# Mutational analysis of a nanobody designed against a hemerythrin-like protein

A glutamate projects from a helix of the target, a hemerythrin-like domain-containing protein from Halieaceae, where it meets lysine, tyrosine, threonine and tryptophan side chains of the starting nanobody (VHH). The site around it is mostly helical and includes a short loop. All structures and binding outcomes here are computed predictions, not measurements.

Target sequence: MSIARGTATVNGTAVRPSSSQLIWQETQHQRLFELLDALAGEAELGEVLTELHRYAEEHFALEEAYMEALAFPERAPHCRAHEKFRAQLAEIDASNISDSAVREMTAMFLREWLTRHIYGIDKTLEAFILASDLK

Starting nanobody: QVQLVESGGGLVRTGGSLRLSCAASGSLSGFYLMKWYRQAPGLQREWIATIVSAENALYASSVEGRFTGSRENEETVYLYLNNLEPEDTAVYYCEVDQVSDPDDYWGQGTQVTVSS

Residues are numbered sequentially along each chain, not by an antibody convention. The glutamate is target E91, preceded by R80, K84 and Q88. The target's loop contributes S95, N96, I97 and D99, and the helical stretch beyond it presents nonpolar residues including V102, M105 and F109. Each trial mutates the parent sequence, meaning the best design so far, and is compared with it.

Trial 1. The mutation D103A removes a CDR3 aspartate that forms a salt bridge with target R80. The predicted effect is unfavorable for binding, and the parent sequence is retained. The variant cannot be placed reliably on the target, so its contacts are unknown. Loss of a polar side chain may contribute, but this result alone does not show that the salt bridge is required.

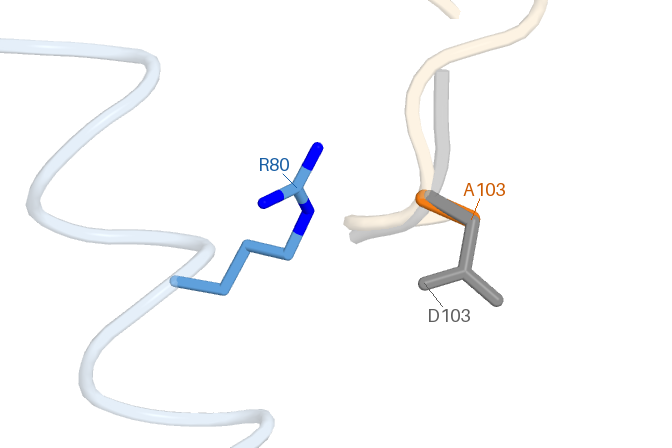
Binder mutation D103A beside target R80, with the old side chain in gray, the new one in orange and the target in blue. Each close-up shows one of several predicted models, with close polar atoms joined by dashes; some don't hold up in repeat predictions, and the text doesn't count them.

Trial 2. L58G removes the side chain of a CDR2 leucine that lies against target S95, I97 and V102. The model flags a large possible loss of affinity, and the mutation is dropped. No dependable binding arrangement emerges. Glycine probably leaves the nonpolar surface beside the target's loop uncovered, and it may also loosen the binder's backbone.

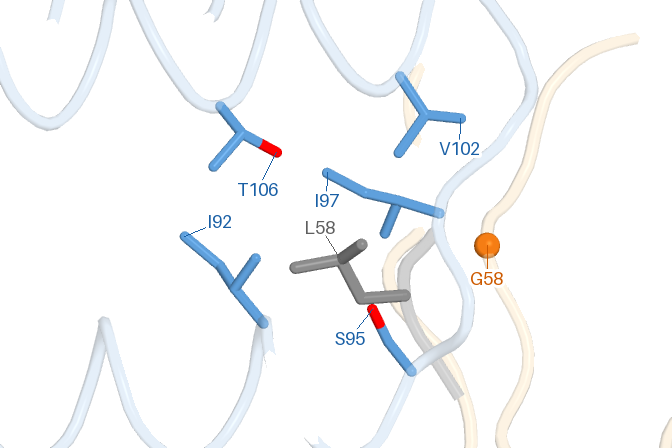
Binder mutation L58G with target I92, S95, I97, V102 and T106.

Trial 3. K35N replaces the CDR1 lysine that rests against target E91 and forms a salt bridge with it. Per the model, binding moves sharply downward relative to the parent sequence, which stands. The variant's position on the target is uncertain. Asparagine is polar but short and neutral, so it likely supplies neither the reach nor the charge that suits the glutamate.

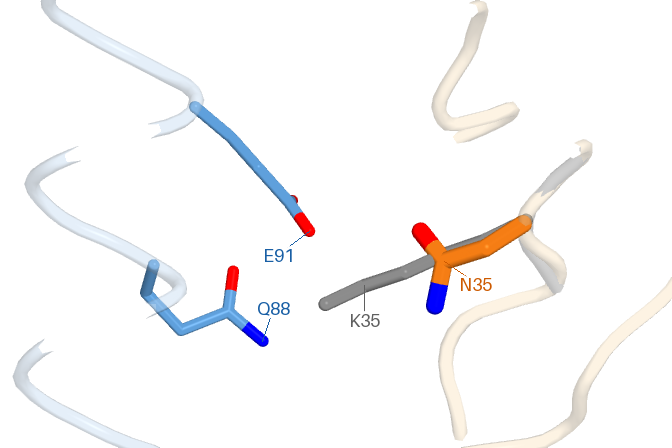
Binder mutation K35N, laid onto the parent's pose, with target Q88 and E91.

Trial 4. F31L changes a CDR1 phenylalanine in contact with target F109 and E112. The computed effect is favorable for binding, and the variant becomes the parent sequence. Leucine keeps the same partners. Elsewhere, binder K35 gains a hydrogen bond to target Q88, and binder S53 comes against target M105. The smaller nonpolar side chain may let neighboring parts of the interface settle more closely.

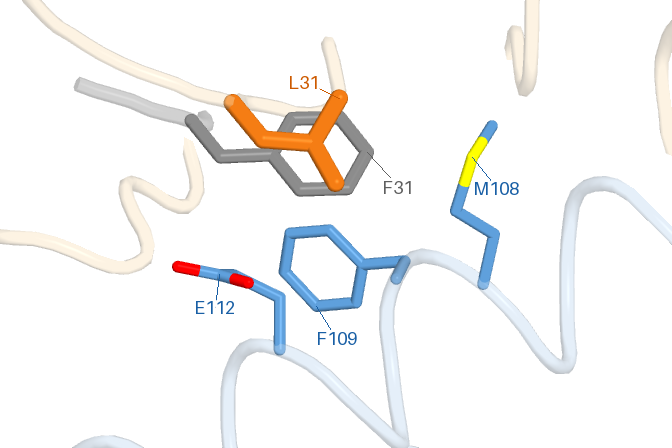
Binder mutation F31L with target M108, F109 and E112.

Trial 5. Y32E places a glutamate at a CDR1 position where tyrosine only grazes target F109. The prediction flags a possible affinity loss, so the tyrosine stays. Glutamate makes similarly marginal contact, while a salt bridge present in the parent, between binder D104 and target K84, disappears. The local contacts do not explain the result, though the tyrosine may help support the binder's own loops.

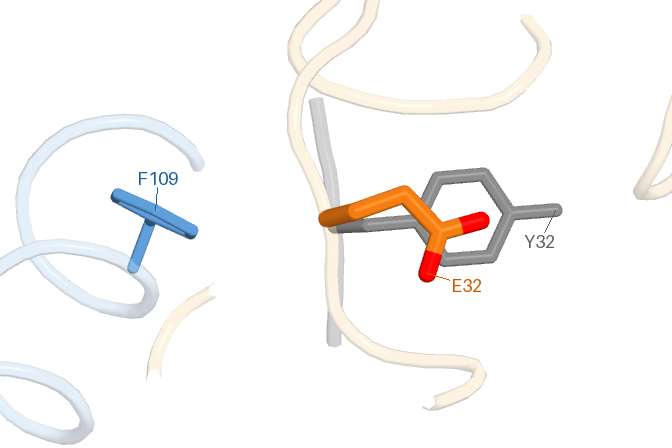
Binder mutation Y32E with target F109.

Trial 6. D97G removes a CDR3 aspartate that forms a salt bridge with target K84 and a hydrogen bond with target Q88. Modelled binding moves downward, and the parent sequence is unchanged. Glycine retains only a glancing contact with K84. The missing carboxylate interactions are the likely cost, perhaps compounded by added flexibility at the base of CDR3.

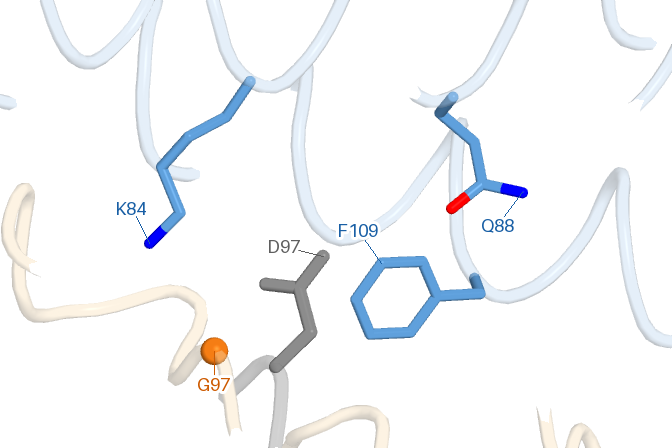
Binder mutation D97G with target K84, Q88 and F109.

Trial 7. Y32H and K35F are introduced together in CDR1. In the parent, binder Y32 brushes target F109, while binder K35 hydrogen-bonds to target Q88 and lies against target E91 in a salt bridge. The predicted effect is strongly unfavorable for binding, and neither mutation is kept. The model finds no trustworthy placement for the variant. Phenylalanine cannot replace the lysine's polar interactions, which plausibly matters, but the histidine's share cannot be separated.

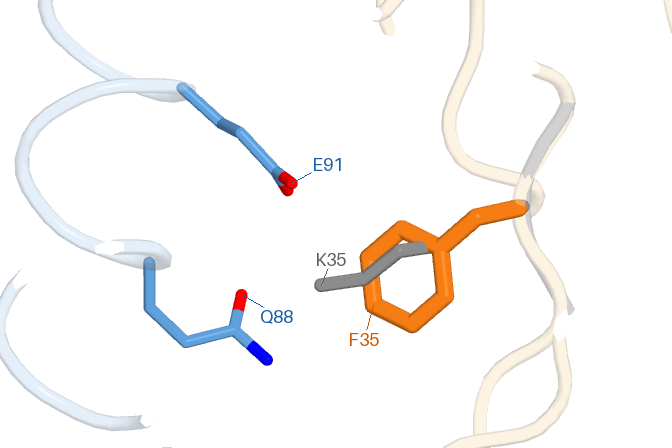
Binder mutation K35F, laid onto the parent's pose, with target Q88 and E91.

Trial 8. L58Q substitutes a polar amide for the CDR2 leucine that contacts target S95, I97 and V102. A possible affinity loss is predicted, and leucine is retained. Glutamine still touches S95 and hydrogen-bonds both to it and to the backbone of target E91, but it gives up I97 and V102. Binder E64, in the framework, also loses contact with target N96. The new hydrogen bonds apparently do not repay the lost nonpolar contact, perhaps because they largely replace bonds that these groups would otherwise make with water.

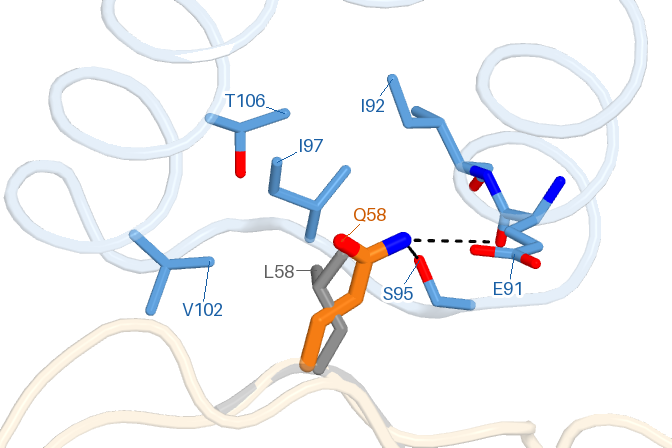
Binder mutation L58Q with target E91, I92, S95, I97, V102 and T106.

Trial 9. L33I and D101A alter a CDR1 leucine that sits against target F109 and a CDR3 aspartate whose backbone hydrogen-bonds to target K84. Per the model, binding falls far below that of the parent sequence, and both mutations are discarded. The complex is too uncertain for contacts to be assigned. Isoleucine branches closer to the backbone and may fit poorly beside F109, or alanine may alter the shape of CDR3; the trial does not distinguish these possibilities.

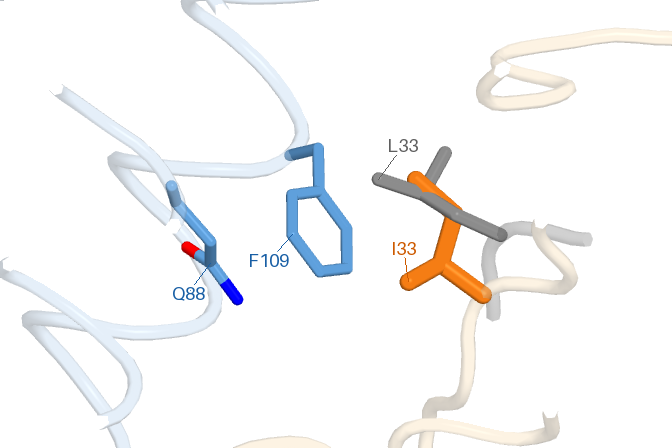
Binder mutation L33I with target Q88 and F109.

Trial 10. L58I is combined with D104H. The CDR2 leucine contacts target S95, I97 and V102, and the CDR3 aspartate forms a salt bridge with target K84. The computed effect is unfavorable for binding, so the parent sequence stands. Isoleucine touches target T106 instead of the leucine's partners, and histidine rests against K84 without a salt bridge. Binder S53 also loses contact with target M105. Either the shifted nonpolar contact or the lost charge pair could account for the decline.

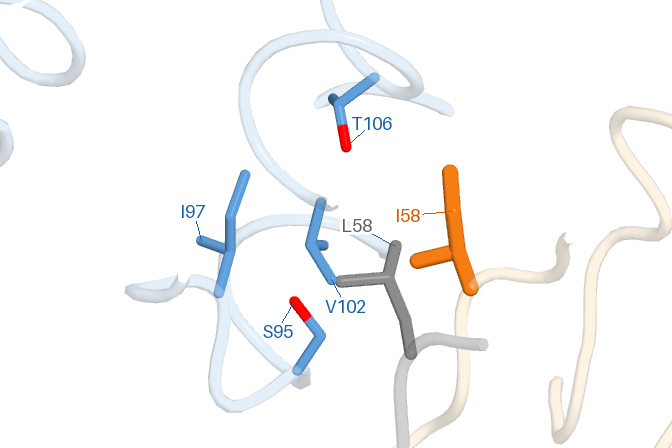
Binder mutation L58I with target S95, I97, V102 and T106.

Trial 11. N56K and P102I change a CDR2 asparagine that touches target V102 and a CDR3 proline whose backbone hydrogen-bonds to target K84. The model flags a possible affinity gain, and both mutations enter the parent sequence. Lysine keeps the V102 contact and reaches target D99, forming a salt bridge, while isoleucine preserves the backbone hydrogen bond. Contacts of binder S53 with target M105 and of binder E64 with target N96 are lost. The new charge pair is a plausible source of the gain, although neither mutation is tested alone.

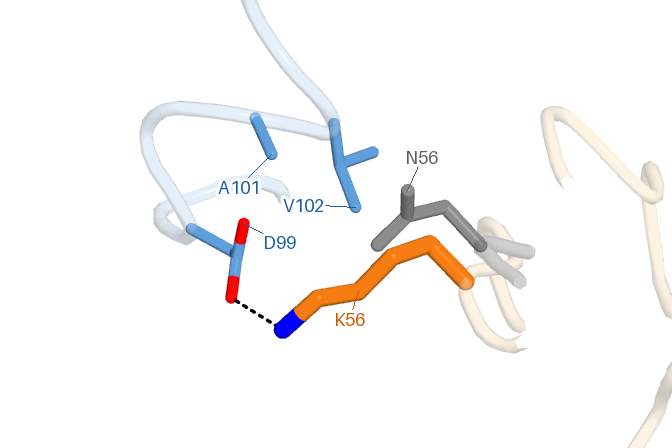
Binder mutation N56K with target D99, A101 and V102.

Trial 12. D103S puts serine in place of the CDR3 aspartate paired with target R80. Modelled binding moves neither clearly up nor down, and the parent sequence keeps its aspartate. Serine loses the salt bridge and only skims target K84, which suggests that the bridge is dispensable in this background. Its hydroxyl may suit the position better than the alanine of trial 1, but the two trials also start from different parents.

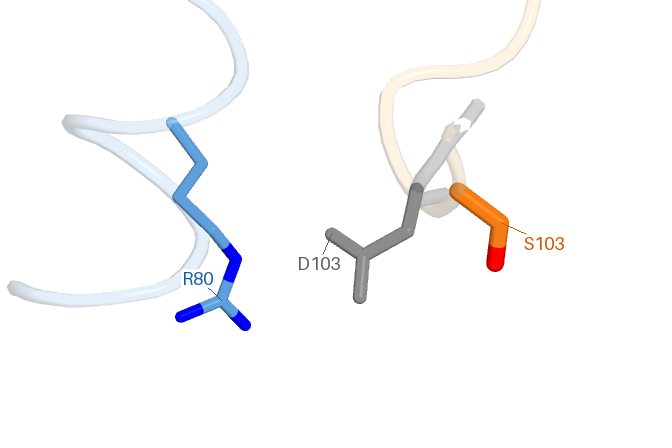
Binder mutation D103S with target R80.

Trial 13. K35Y exchanges the CDR1 lysine, with its hydrogen bond to target Q88 and its close salt bridge to target E91, for tyrosine. The predicted effect is strongly unfavorable for binding, and the mutation is not carried forward. The variant has no well-defined position on the target. Although tyrosine can donate a hydrogen bond, its rigid, uncharged ring is probably a poor substitute for a flexible cation beside E91.

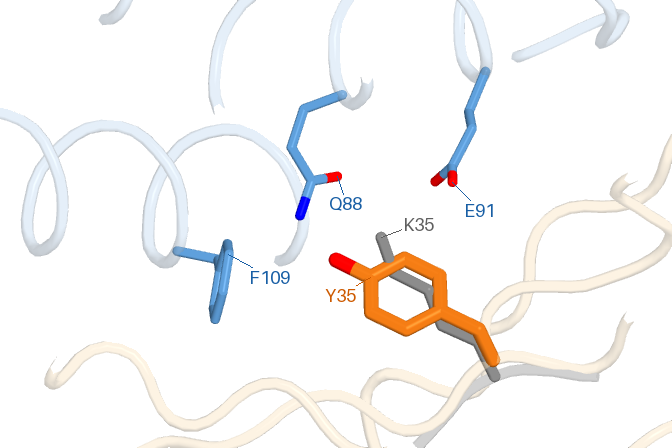
Binder mutation K35Y, laid onto the parent's pose, with target Q88, E91 and F109.

Trial 14. K35L and D101E are made together. The CDR1 lysine engages target Q88 and E91 as before, while the CDR3 aspartate has only slight contact with target K84 in this parent. The prediction flags a large possible affinity loss, and both mutations are dropped. No reliable complex is obtained. Leucine can mimic the lysine's hydrocarbon stem but not its charged tip, an explanation consistent with every replacement tried at binder position 35. A contribution from D101E cannot be excluded.

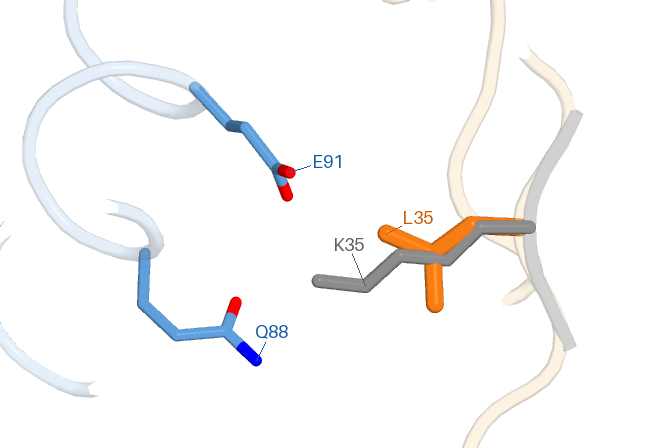
Binder mutation K35L, laid onto the parent's pose, with target Q88 and E91.

Trial 15. V52F enlarges a CDR2 valine that contacts target V102 and M105. Per the model, binding moves upward, and the variant becomes the parent sequence. Phenylalanine keeps these partners and extends to target T106. Binder K56 gains contact with target A101 and M105, while binder L58 loses contact with target I92. The ring likely covers this largely nonpolar helical surface more fully than valine does.

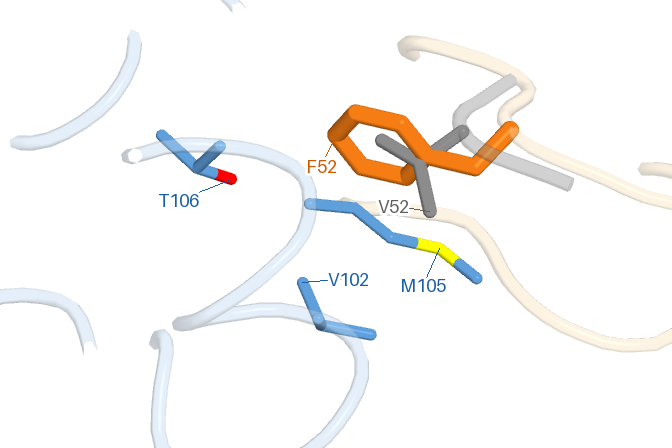
Binder mutation V52F with target V102, M105 and T106.

The best design overall is that of trial 15, which carries F31L, V52F, N56K and P102I. Its predicted binding is far better than that of the starting nanobody, and its interface is modelled with confidence.

Final nanobody: QVQLVESGGGLVRTGGSLRLSCAASGSLSGLYLMKWYRQAPGLQREWIATIFSAEKALYASSVEGRFTGSRENEETVYLYLNNLEPEDTAVYYCEVDQVSDIDDYWGQGTQVTVSS

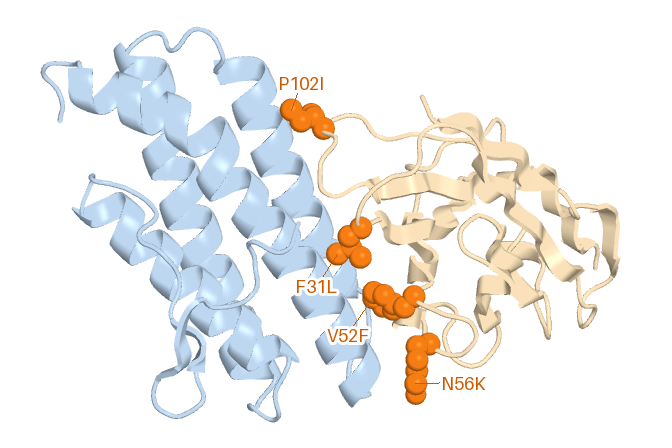
The whole final complex, with the target in pale blue, the binder in pale orange and the side chains that differ from the start as orange spheres.

Against this target, the predictions favor a binder that complements the charges around target K84, Q88 and E91. The clearest preference is for lysine at binder position 35, which engages Q88 and E91; every variant with an uncharged residue there is predicted to bind far worse. Framework residues surround this pairing, with binder Y37 hydrogen-bonding to E91, binder W47 covering target E91, A94 and S95, and binder S61 and E64 hydrogen-bonding to target N96, although none of them is varied. Aspartate is favored at binder position 97, facing target K84 and Q88, and less certainly at 104, which also pairs with K84. The charge at binder position 103 appears less important.

Along the target's loop and the helix beyond it, the predictions favor nonpolar side chains of particular shapes: binder L58 against target I97 and V102, binder F52 across target V102, M105 and T106, and leucine over phenylalanine at binder position 31. Binder L33 and V99 add to the contact around target F109. Lysine at binder position 56 pairs with target D99, though its predicted benefit is seen only together with P102I. The models argue against glycine at binder positions 58 and 97, against trading the nonpolar contact of L58 for hydrogen bonds, and against glutamate at binder position 32, despite that residue's marginal contact with the target.